# Editing a minibinder against an archaeal acetyltransferase

The target is an acetyltransferase from Archaea.

Target sequence: MPIFEFEGRVPKLSESCYIFENATIIGRVTIGENVWVGPGAVIRGDYGEIIIGNGTAVEDNCVIHARPGERTIIGENVTLGHSCVIHTAQISDYAVIGMKSVVTDFTKVGKWAVVAEGSVVKKGQTVNEDTIVGGVPAKEITRVNDDFKSQWTDYKKNYQSFCVRYKNNLKEKK

Starting binder sequence: GSRRLTPEEAAIALRFAVSMFGDHAPEGLSEEERKQKLRRFIRSMFPDFKNVELFDELFDNAWSDGNFDVELFAEQFAAAQ

In silico complex, binder last:
Amino acid sequence: MPIFEFEGRVPKLSESCYIFENATIIGRVTIGENVWVGPGAVIRGDYGEIIIGNGTAVEDNCVIHARPGERTIIGENVTLGHSCVIHTAQISDYAVIGMKSVVTDFTKVGKWAVVAEGSVVKKGQTVNEDTIVGGVPAKEITRVNDDFKSQWTDYKKNYQSFCVRYKNNLKEKK
Amino acid sequence: GSRRLTPEEAAIALRFAVSMFGDHAPEGLSEEERKQKLRRFIRSMFPDFKNVELFDELFDNAWSDGNFDVELFAEQFAAAQ
Repeated sequence: MPIFEFEGRVPKLSESCYIFENATIIGRVTIGENVWVGPGAVIRGDYGEIIIGNGTAVEDNCVIHARPGERTIIGENVTLGHSCVIHTAQISDYAVIGMKSVVTDFTKVGKWAVVAEGSVVKKGQTVNEDTIVGGVPAKEITRVNDDFKSQWTDYKKNYQSFCVRYKNNLKEKK
Repeated sequence: GSRRLTPEEAAIALRFAVSMFGDHAPEGLSEEERKQKLRRFIRSMFPDFKNVELFDELFDNAWSDGNFDVELFAEQFAAAQ
């Protein structure tokens, strides 16, 4: 598992998280309980700090970094979709970041906000809670209701269950 | 307040819904179960569209042989707002 200290900065990983063997974790990174980190993800806290809350899914090939002296703060039960890029951003609990989206410097993504696939949340942008934004640059399209949240809570639990299921049931074929 | 969506804006949200549903929905669903779960999911993303019966008609019109036609639905939804 490629987990690296850099200049005295050591990742702090909860024992209940699952990190794929080809994911790369560097430096000042804190990962909470029940976080699933998929294949090829890169979480790099060399100059900045990365904080990932409990139950968050970091899907395949995500890239998470922060500017020097700054932080990327990802809340609890967030979905970071395949190949998204998160850079010096604050992402609140339950947000859903669509695949291949870019959430860049000094942005704030609200609770249960949704960034549609392929979108760019531009520098300094605030995405309001309970909204769906999309496009380049991302703009508000619609809002979500409690039924959406109920369905997505179940989907988030499925990824959280992978922490145990992958640990116990993944076998390399020689 | 809410505003009318263009077909393009609706399609962005709908493609997200189809992609995320395909990636995160339970395994082993029958075609009818998948259809009904996707319909519920998409409807939950447009809470300001109050005419549920019309929404369901538009959804059914866009559903064919296990496939959901995003462009057709987006055009009809935008027109019906």

All structures and binding changes described here were predicted by computation, and none was observed in an experiment.

## Arg40Asn and Phe46Tyr

Arg40Asn with Phe46Tyr was predicted to impair binding severely. In the starting binder, Arg40 in helix 2 formed a salt bridge with the target's Asp147 and lay against Gln151, while the loop residue Phe46 rested on Thr142. The variant could not be placed reliably on the target. Short, neutral asparagine cannot form a salt bridge, though the added tyrosine hydroxyl may also have mattered.

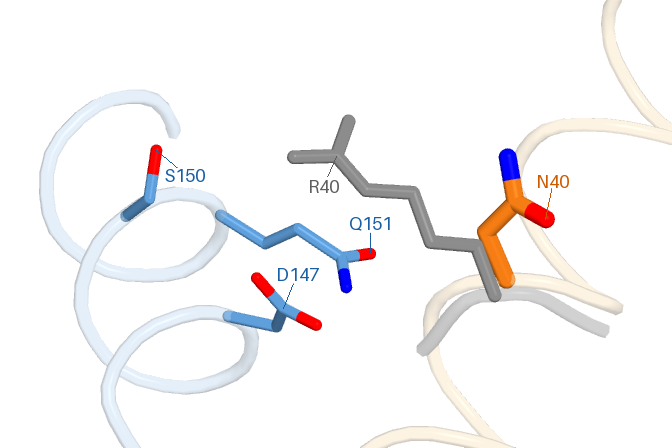
Arg40Asn near the target's Asp147, Ser150 and Gln151, with the old side chain gray, the new one orange and target residues blue. The close-ups each come from a single predicted structure, whose polar contacts are dashed; only those that persist from model to model count as bonds in the text.

## Arg15Asn, Arg40Asn and Phe41Trp

Combining Arg15Asn, Arg40Asn and Phe41Trp gave a poorer predicted binder. Position 15 in helix 1 still only grazed the target's Glu117, but Asn40 made no lasting contact. Phe41 had nestled against the target's Phe148, Gln151 and Trp152, whereas the bulkier tryptophan met Asp147 and Phe148, suggesting a poorer fit. The binder's Asp23 also lost its hydrogen bond to the target's His82.

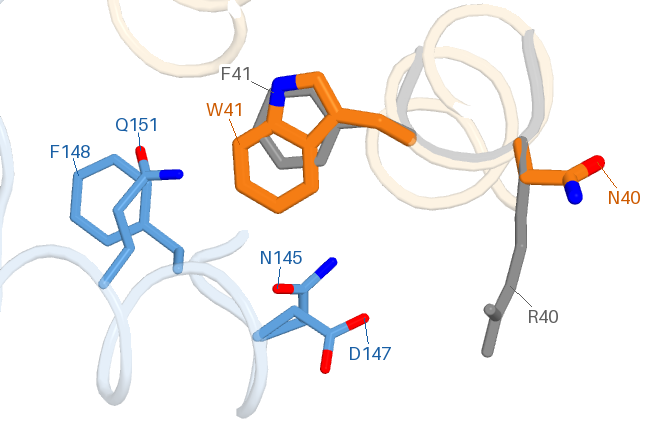
Phe41Trp and Arg40Asn near the target's Asn145, Asp147, Phe148 and Gln151, with the old binder laid onto the new pose.

## Arg15Lys and Ser44Pro

Predicted binding was impaired by Arg15Lys with Ser44Pro. Lys15 lost arginine's faint contact with the target's Glu117. Ser44 had sat against the target's Asp147 and Phe148, but proline merely brushed Asn145. The binder shifted, breaking the hydrogen bonds from its Ser19 and Asp23 to the target's Glu117 and His82. Proline lacks a backbone amide hydrogen and may have distorted helix 2.

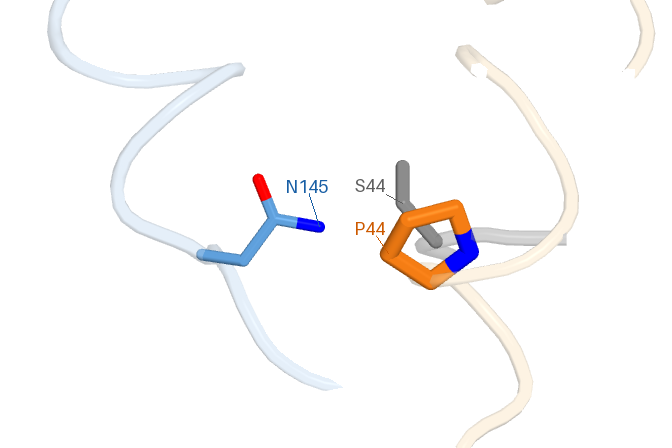
Ser44Pro near the target's Asn145, with the old binder laid onto the new pose.

## Arg3Lys, Ala25Gly and Pro47Lys

The loop edits Arg3Lys, Ala25Gly and Pro47Lys made a poorer predicted binder, with no dependable placement. Arg3 and Ala25 had been marginal to the interface, while Pro47 had lain against the target's Arg143 and Asn145. Lysine there may have loosened the loop and brought a positive charge close to that arginine.

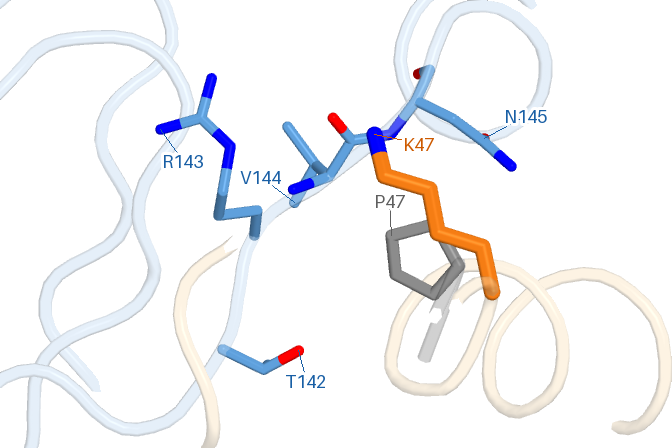
Pro47Lys near target residues Thr142 to Asn145, with the variant laid onto the earlier design's pose.

## Lys37Ala and Asn51Asp

Lys37Ala and Asn51Asp together were predicted to improve binding greatly, and this variant became the current lead. Lys37 in helix 2 had skimmed the target's Gln151, and alanine lightly touched both Gln151 and Tyr155. Loop position 51 had no persistent contact before or after.

Elsewhere, the binder's Phe21 and Pro26 settled onto the target's Tyr155, and Arg40 gained a backbone hydrogen bond to Gln151. Removing the long lysine may have let the surfaces close together, although neither edit was tested alone.

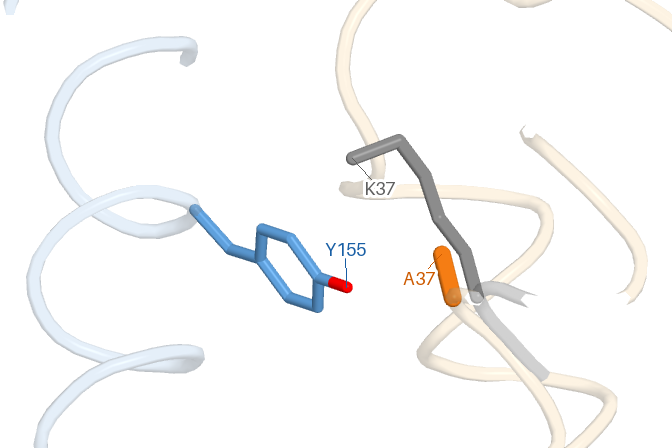
Lys37Ala beside the target's Tyr155.

## Ala37Val, Arg40Tyr and Phe46Arg

With Ala37Val, Arg40Tyr and Phe46Arg, the design was a much poorer predicted binder than the current lead, and its position became uncertain. Tyrosine could not reproduce Arg40's salt bridge to the target's Asp147. Branched valine may have crowded the target's Gln151 and Tyr155, and Arg46 added charge where phenylalanine had just reached Thr142.

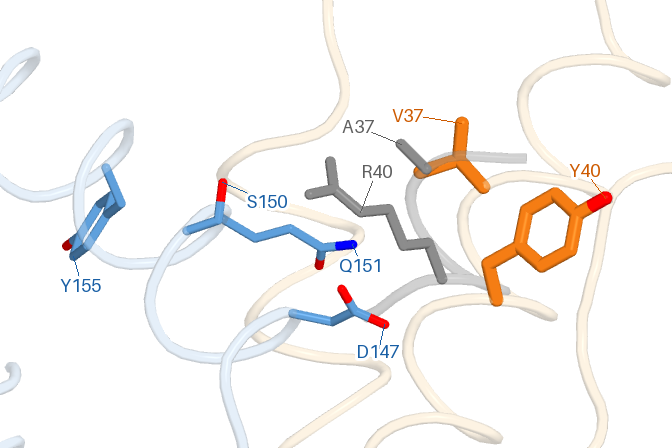
Arg40Tyr and Ala37Val near the target's Asp147, Ser150, Gln151 and Tyr155.

## Ala17Gly and Met45Leu

Ala17Gly with Met45Leu was predicted to improve binding, and both edits entered the current lead. Position 17 in helix 1 stayed out of steady contact. Met45 in helix 2 had touched the target's Ile132 and Phe148 and made a backbone hydrogen bond to Thr142; leucine kept only the Phe148 contact.

However, the binder's Phe16 now reached the target's Phe148, Asp23 reached Tyr159, and Phe41 gained a backbone hydrogen bond to Gln151. The benefit may therefore have come from a small resettling of the helices.

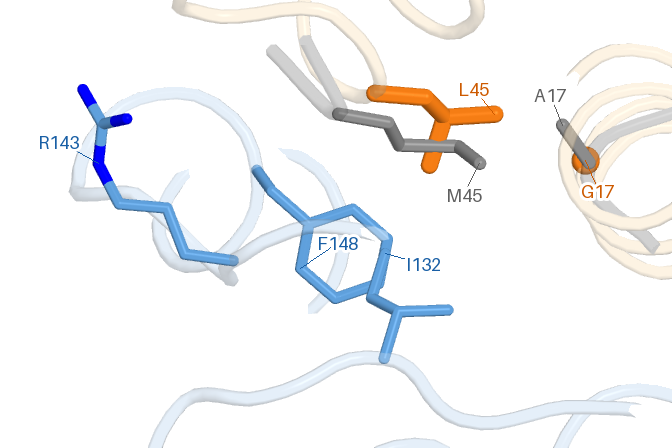
Met45Leu and Ala17Gly near the target's Ile132, Arg143 and Phe148.

## Leu5Trp and Phe16Ile

Leu5Trp and Phe16Ile sharply impaired predicted binding. Trp5, in the opening loop, kept leucine's contact with the target's Ile141 and added Thr142. Phe16 in helix 1 had covered the target's Val96, Val114, Ala116 and Phe148, but isoleucine reached only Ala116, probably leaving this hydrophobic patch underfilled. The binder's Phe21 and Pro26 also came away from the target's Tyr155.

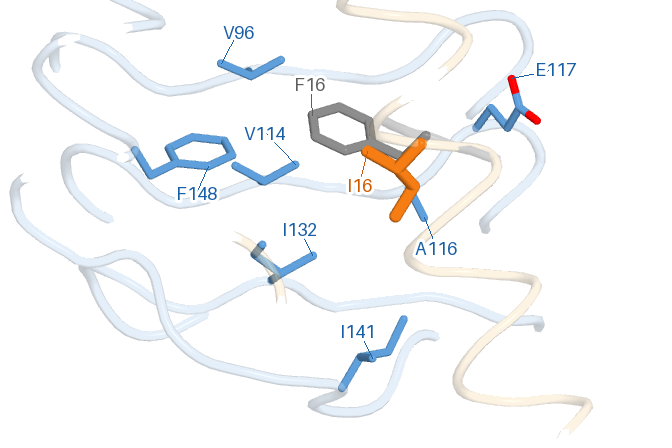
Phe16Ile among target residues including Val96, Val114, Ala116 and Phe148.

## Phe16Trp, Arg40Met and Asp48Ala

A far poorer predicted binder resulted from Phe16Trp, Arg40Met and Asp48Ala, and no convincing complex emerged. Tryptophan may have been too large for Phe16's patch. Methionine removed the charge of Arg40, which had lain against the target's Gln151, and alanine ruled out the salt bridge between the loop residue Asp48 and the target's Arg143.

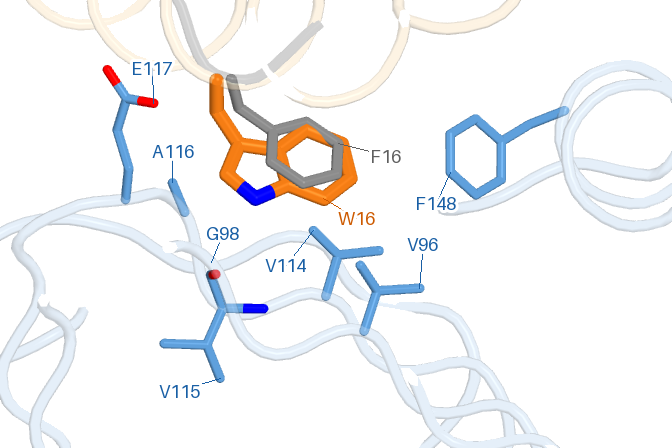
Phe16Trp near the target's Val96, Val114, Ala116 and Phe148, with the variant laid onto the earlier design's pose.

## Phe16Tyr and Arg40Gln

Phe16Tyr with Arg40Gln was predicted to impair binding heavily, leaving the binder's placement unresolved. Tyrosine brought a polar hydroxyl to a ring that had rested on nonpolar target side chains, and glutamine shortened and neutralized the residue facing the target's Gln151. Either could have been responsible.

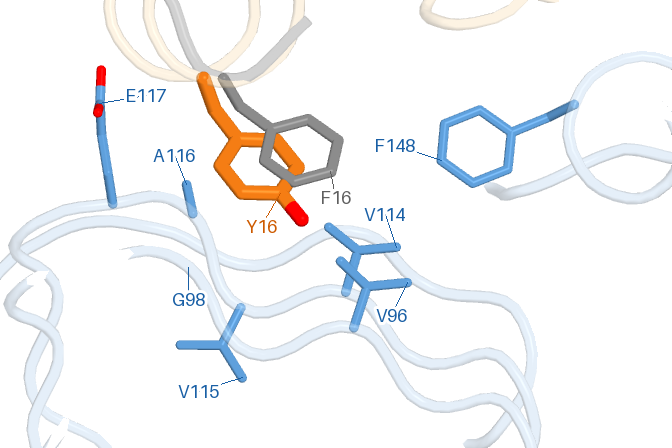
Phe16Tyr near the target's Val96, Gly98, Val114, Ala116 and Phe148.

## Glu9Asp and Phe21Leu

The helix 1 edits Glu9Asp and Phe21Leu produced a much poorer predicted binder. Glu9 had only brushed the target's Ile141, whereas aspartate formed a salt bridge with Lys139. Leu21 still touched the target's Tyr155, though without an aromatic ring. Meanwhile, the binder's Asp23 left the target's Tyr159, and Arg40 lost its backbone hydrogen bond to Gln151. These modest changes did not readily explain so large a drop.

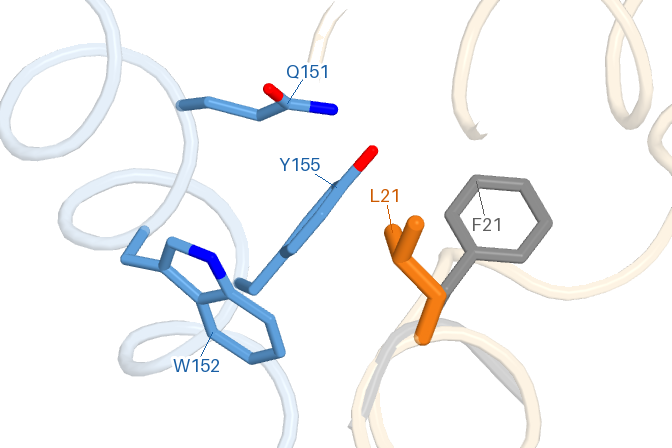
Phe21Leu near the target's Gln151, Trp152 and Tyr155.

## Ala25Pro and Leu45Glu

Ala25Pro and Leu45Glu were predicted to impair binding drastically, and the variant found no reliable fit. Ala25 had lain at the fringe of the target's Tyr155 and Asn158, in a loop that proline could have reshaped. Leu45 had pressed on the target's Phe148, where burying a charged glutamate would probably be costly.

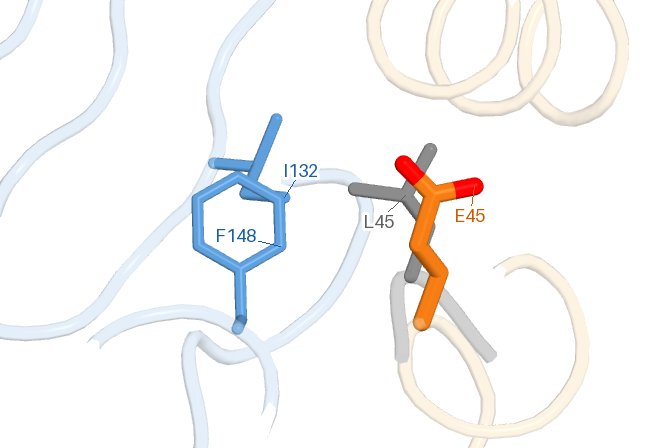
Leu45Glu near the target's Ile132 and Phe148.

## Leu5Arg, Ser44Lys and Pro47Ser

Leu5Arg, Ser44Lys and Pro47Ser yielded a far poorer predicted binder whose position could not be established. Arginine replaced a hydrophobic partner of the target's Ile141, and serine removed the rigid ring beside its Arg143 and Asn145. Lys44 might have paired with the target's Asp147, but may have been too long for the space serine occupied next to Phe148.

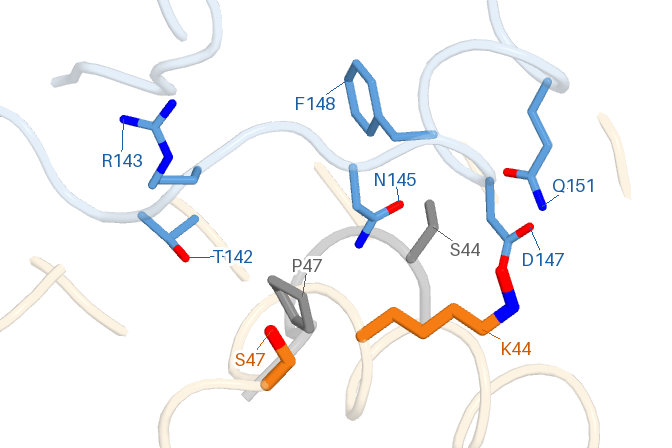
Ser44Lys and Pro47Ser near target residues including Arg143, Asn145, Asp147 and Phe148.

## Ala13Leu, Gly22Ala and Phe68Leu

Ala13Leu, Gly22Ala and Phe68Leu gave a better predicted binder, which became the current lead. Ala13 in helix 1 had scarcely reached the target's Ile141, while leucine extended across Ile132, Ile141 and Thr142. The binder's Glu9 also settled on the target's Ile141, although Phe16 lost touch with Phe148.

Covering more hydrophobic surface was the likeliest benefit. Positions 22 and 68 made no sustained target contact, but could have helped through the fold, since alanine suits a helix better than glycine.

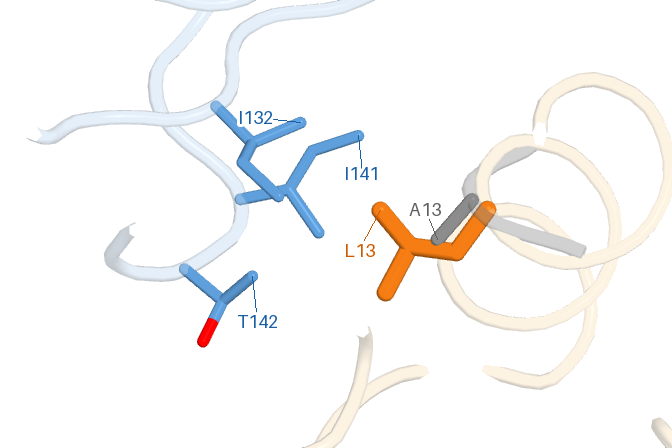
Ala13Leu beside the target's Ile132, Ile141 and Thr142.

## Ile12Ala and Phe16Tyr

Predicted binding was greatly impaired by Ile12Ala with Phe16Tyr. Shortening Ile12 in helix 1 removed its contact with the target's Ile141, and the binder's Glu9 left that residue too. Tyr16 hydrogen-bonded to the target's backbone at Gly98 and Val115 and kept contact with Val114 and Ala116, but lost Val96. The new hydrogen bonds apparently did not make up for the lost hydrophobic contacts.

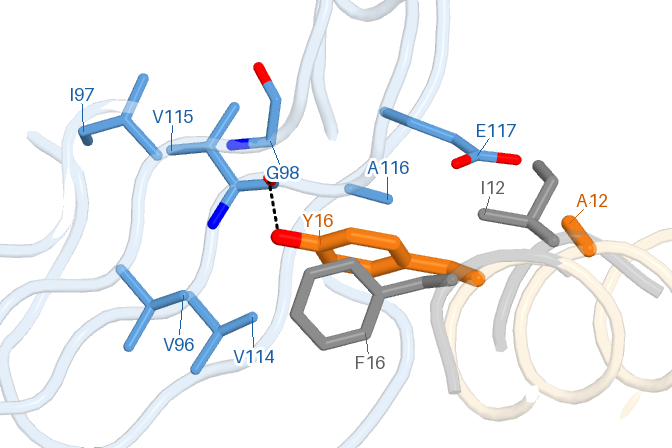
Phe16Tyr and Ile12Ala near target residues including Val96, Gly98, Val114 and Val115.

## The final design

The best design carried Ala13Leu, Ala17Gly, Gly22Ala, Lys37Ala, Met45Leu, Asn51Asp and Phe68Leu. It was a far better predicted binder than the start, with a confidently modelled interface.

Final binder sequence: GSRRLTPEEAAILLRFGVSMFADHAPEGLSEEERKQALRRFIRSLFPDFKDVELFDELFDNAWSDGNLDVELFAEQFAAAQ

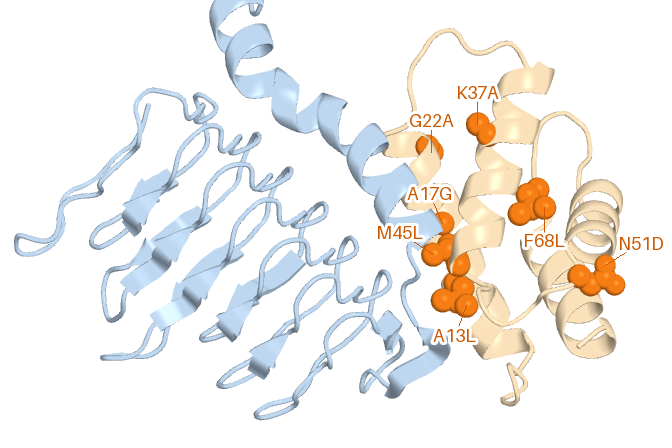
The final complex, with the target pale blue, the binder pale orange and side chains that differ from the start as orange spheres.

## What this target wants from a binder

Edits always came in groups, so preferences at individual positions are inferences. The predictions favored hydrophobic side chains along helix 1: Ile12 and Leu13 over the target's Ile141, and Phe16 on its Val96, Val114 and Ala116. Every variant that put isoleucine, tryptophan or tyrosine at position 16 fared much worse.

The target's helix from Asp147 to Tyr159 was the other main surface. Here the favored binder residues were nonpolar Met20, Phe21, Pro26, Phe41 and Leu45 against the target's Phe148, Trp152 and Tyr155, with small side chains at positions 37 and 44. Arg40 lay against the target's Gln151, and no variant replacing it was a better predicted binder.

Polar contacts completed the modelled interface. The binder's Ser19, Asp23 and His24 hydrogen-bonded to the target's Glu117, His82 and Glu59, respectively, and Asp48 paired with its Arg143, beside the binder's Pro47.

The predictions argued against proline at position 44, charges at nonpolar contacts such as positions 5 and 45, and giving up hydrophobic coverage for a new hydrogen bond.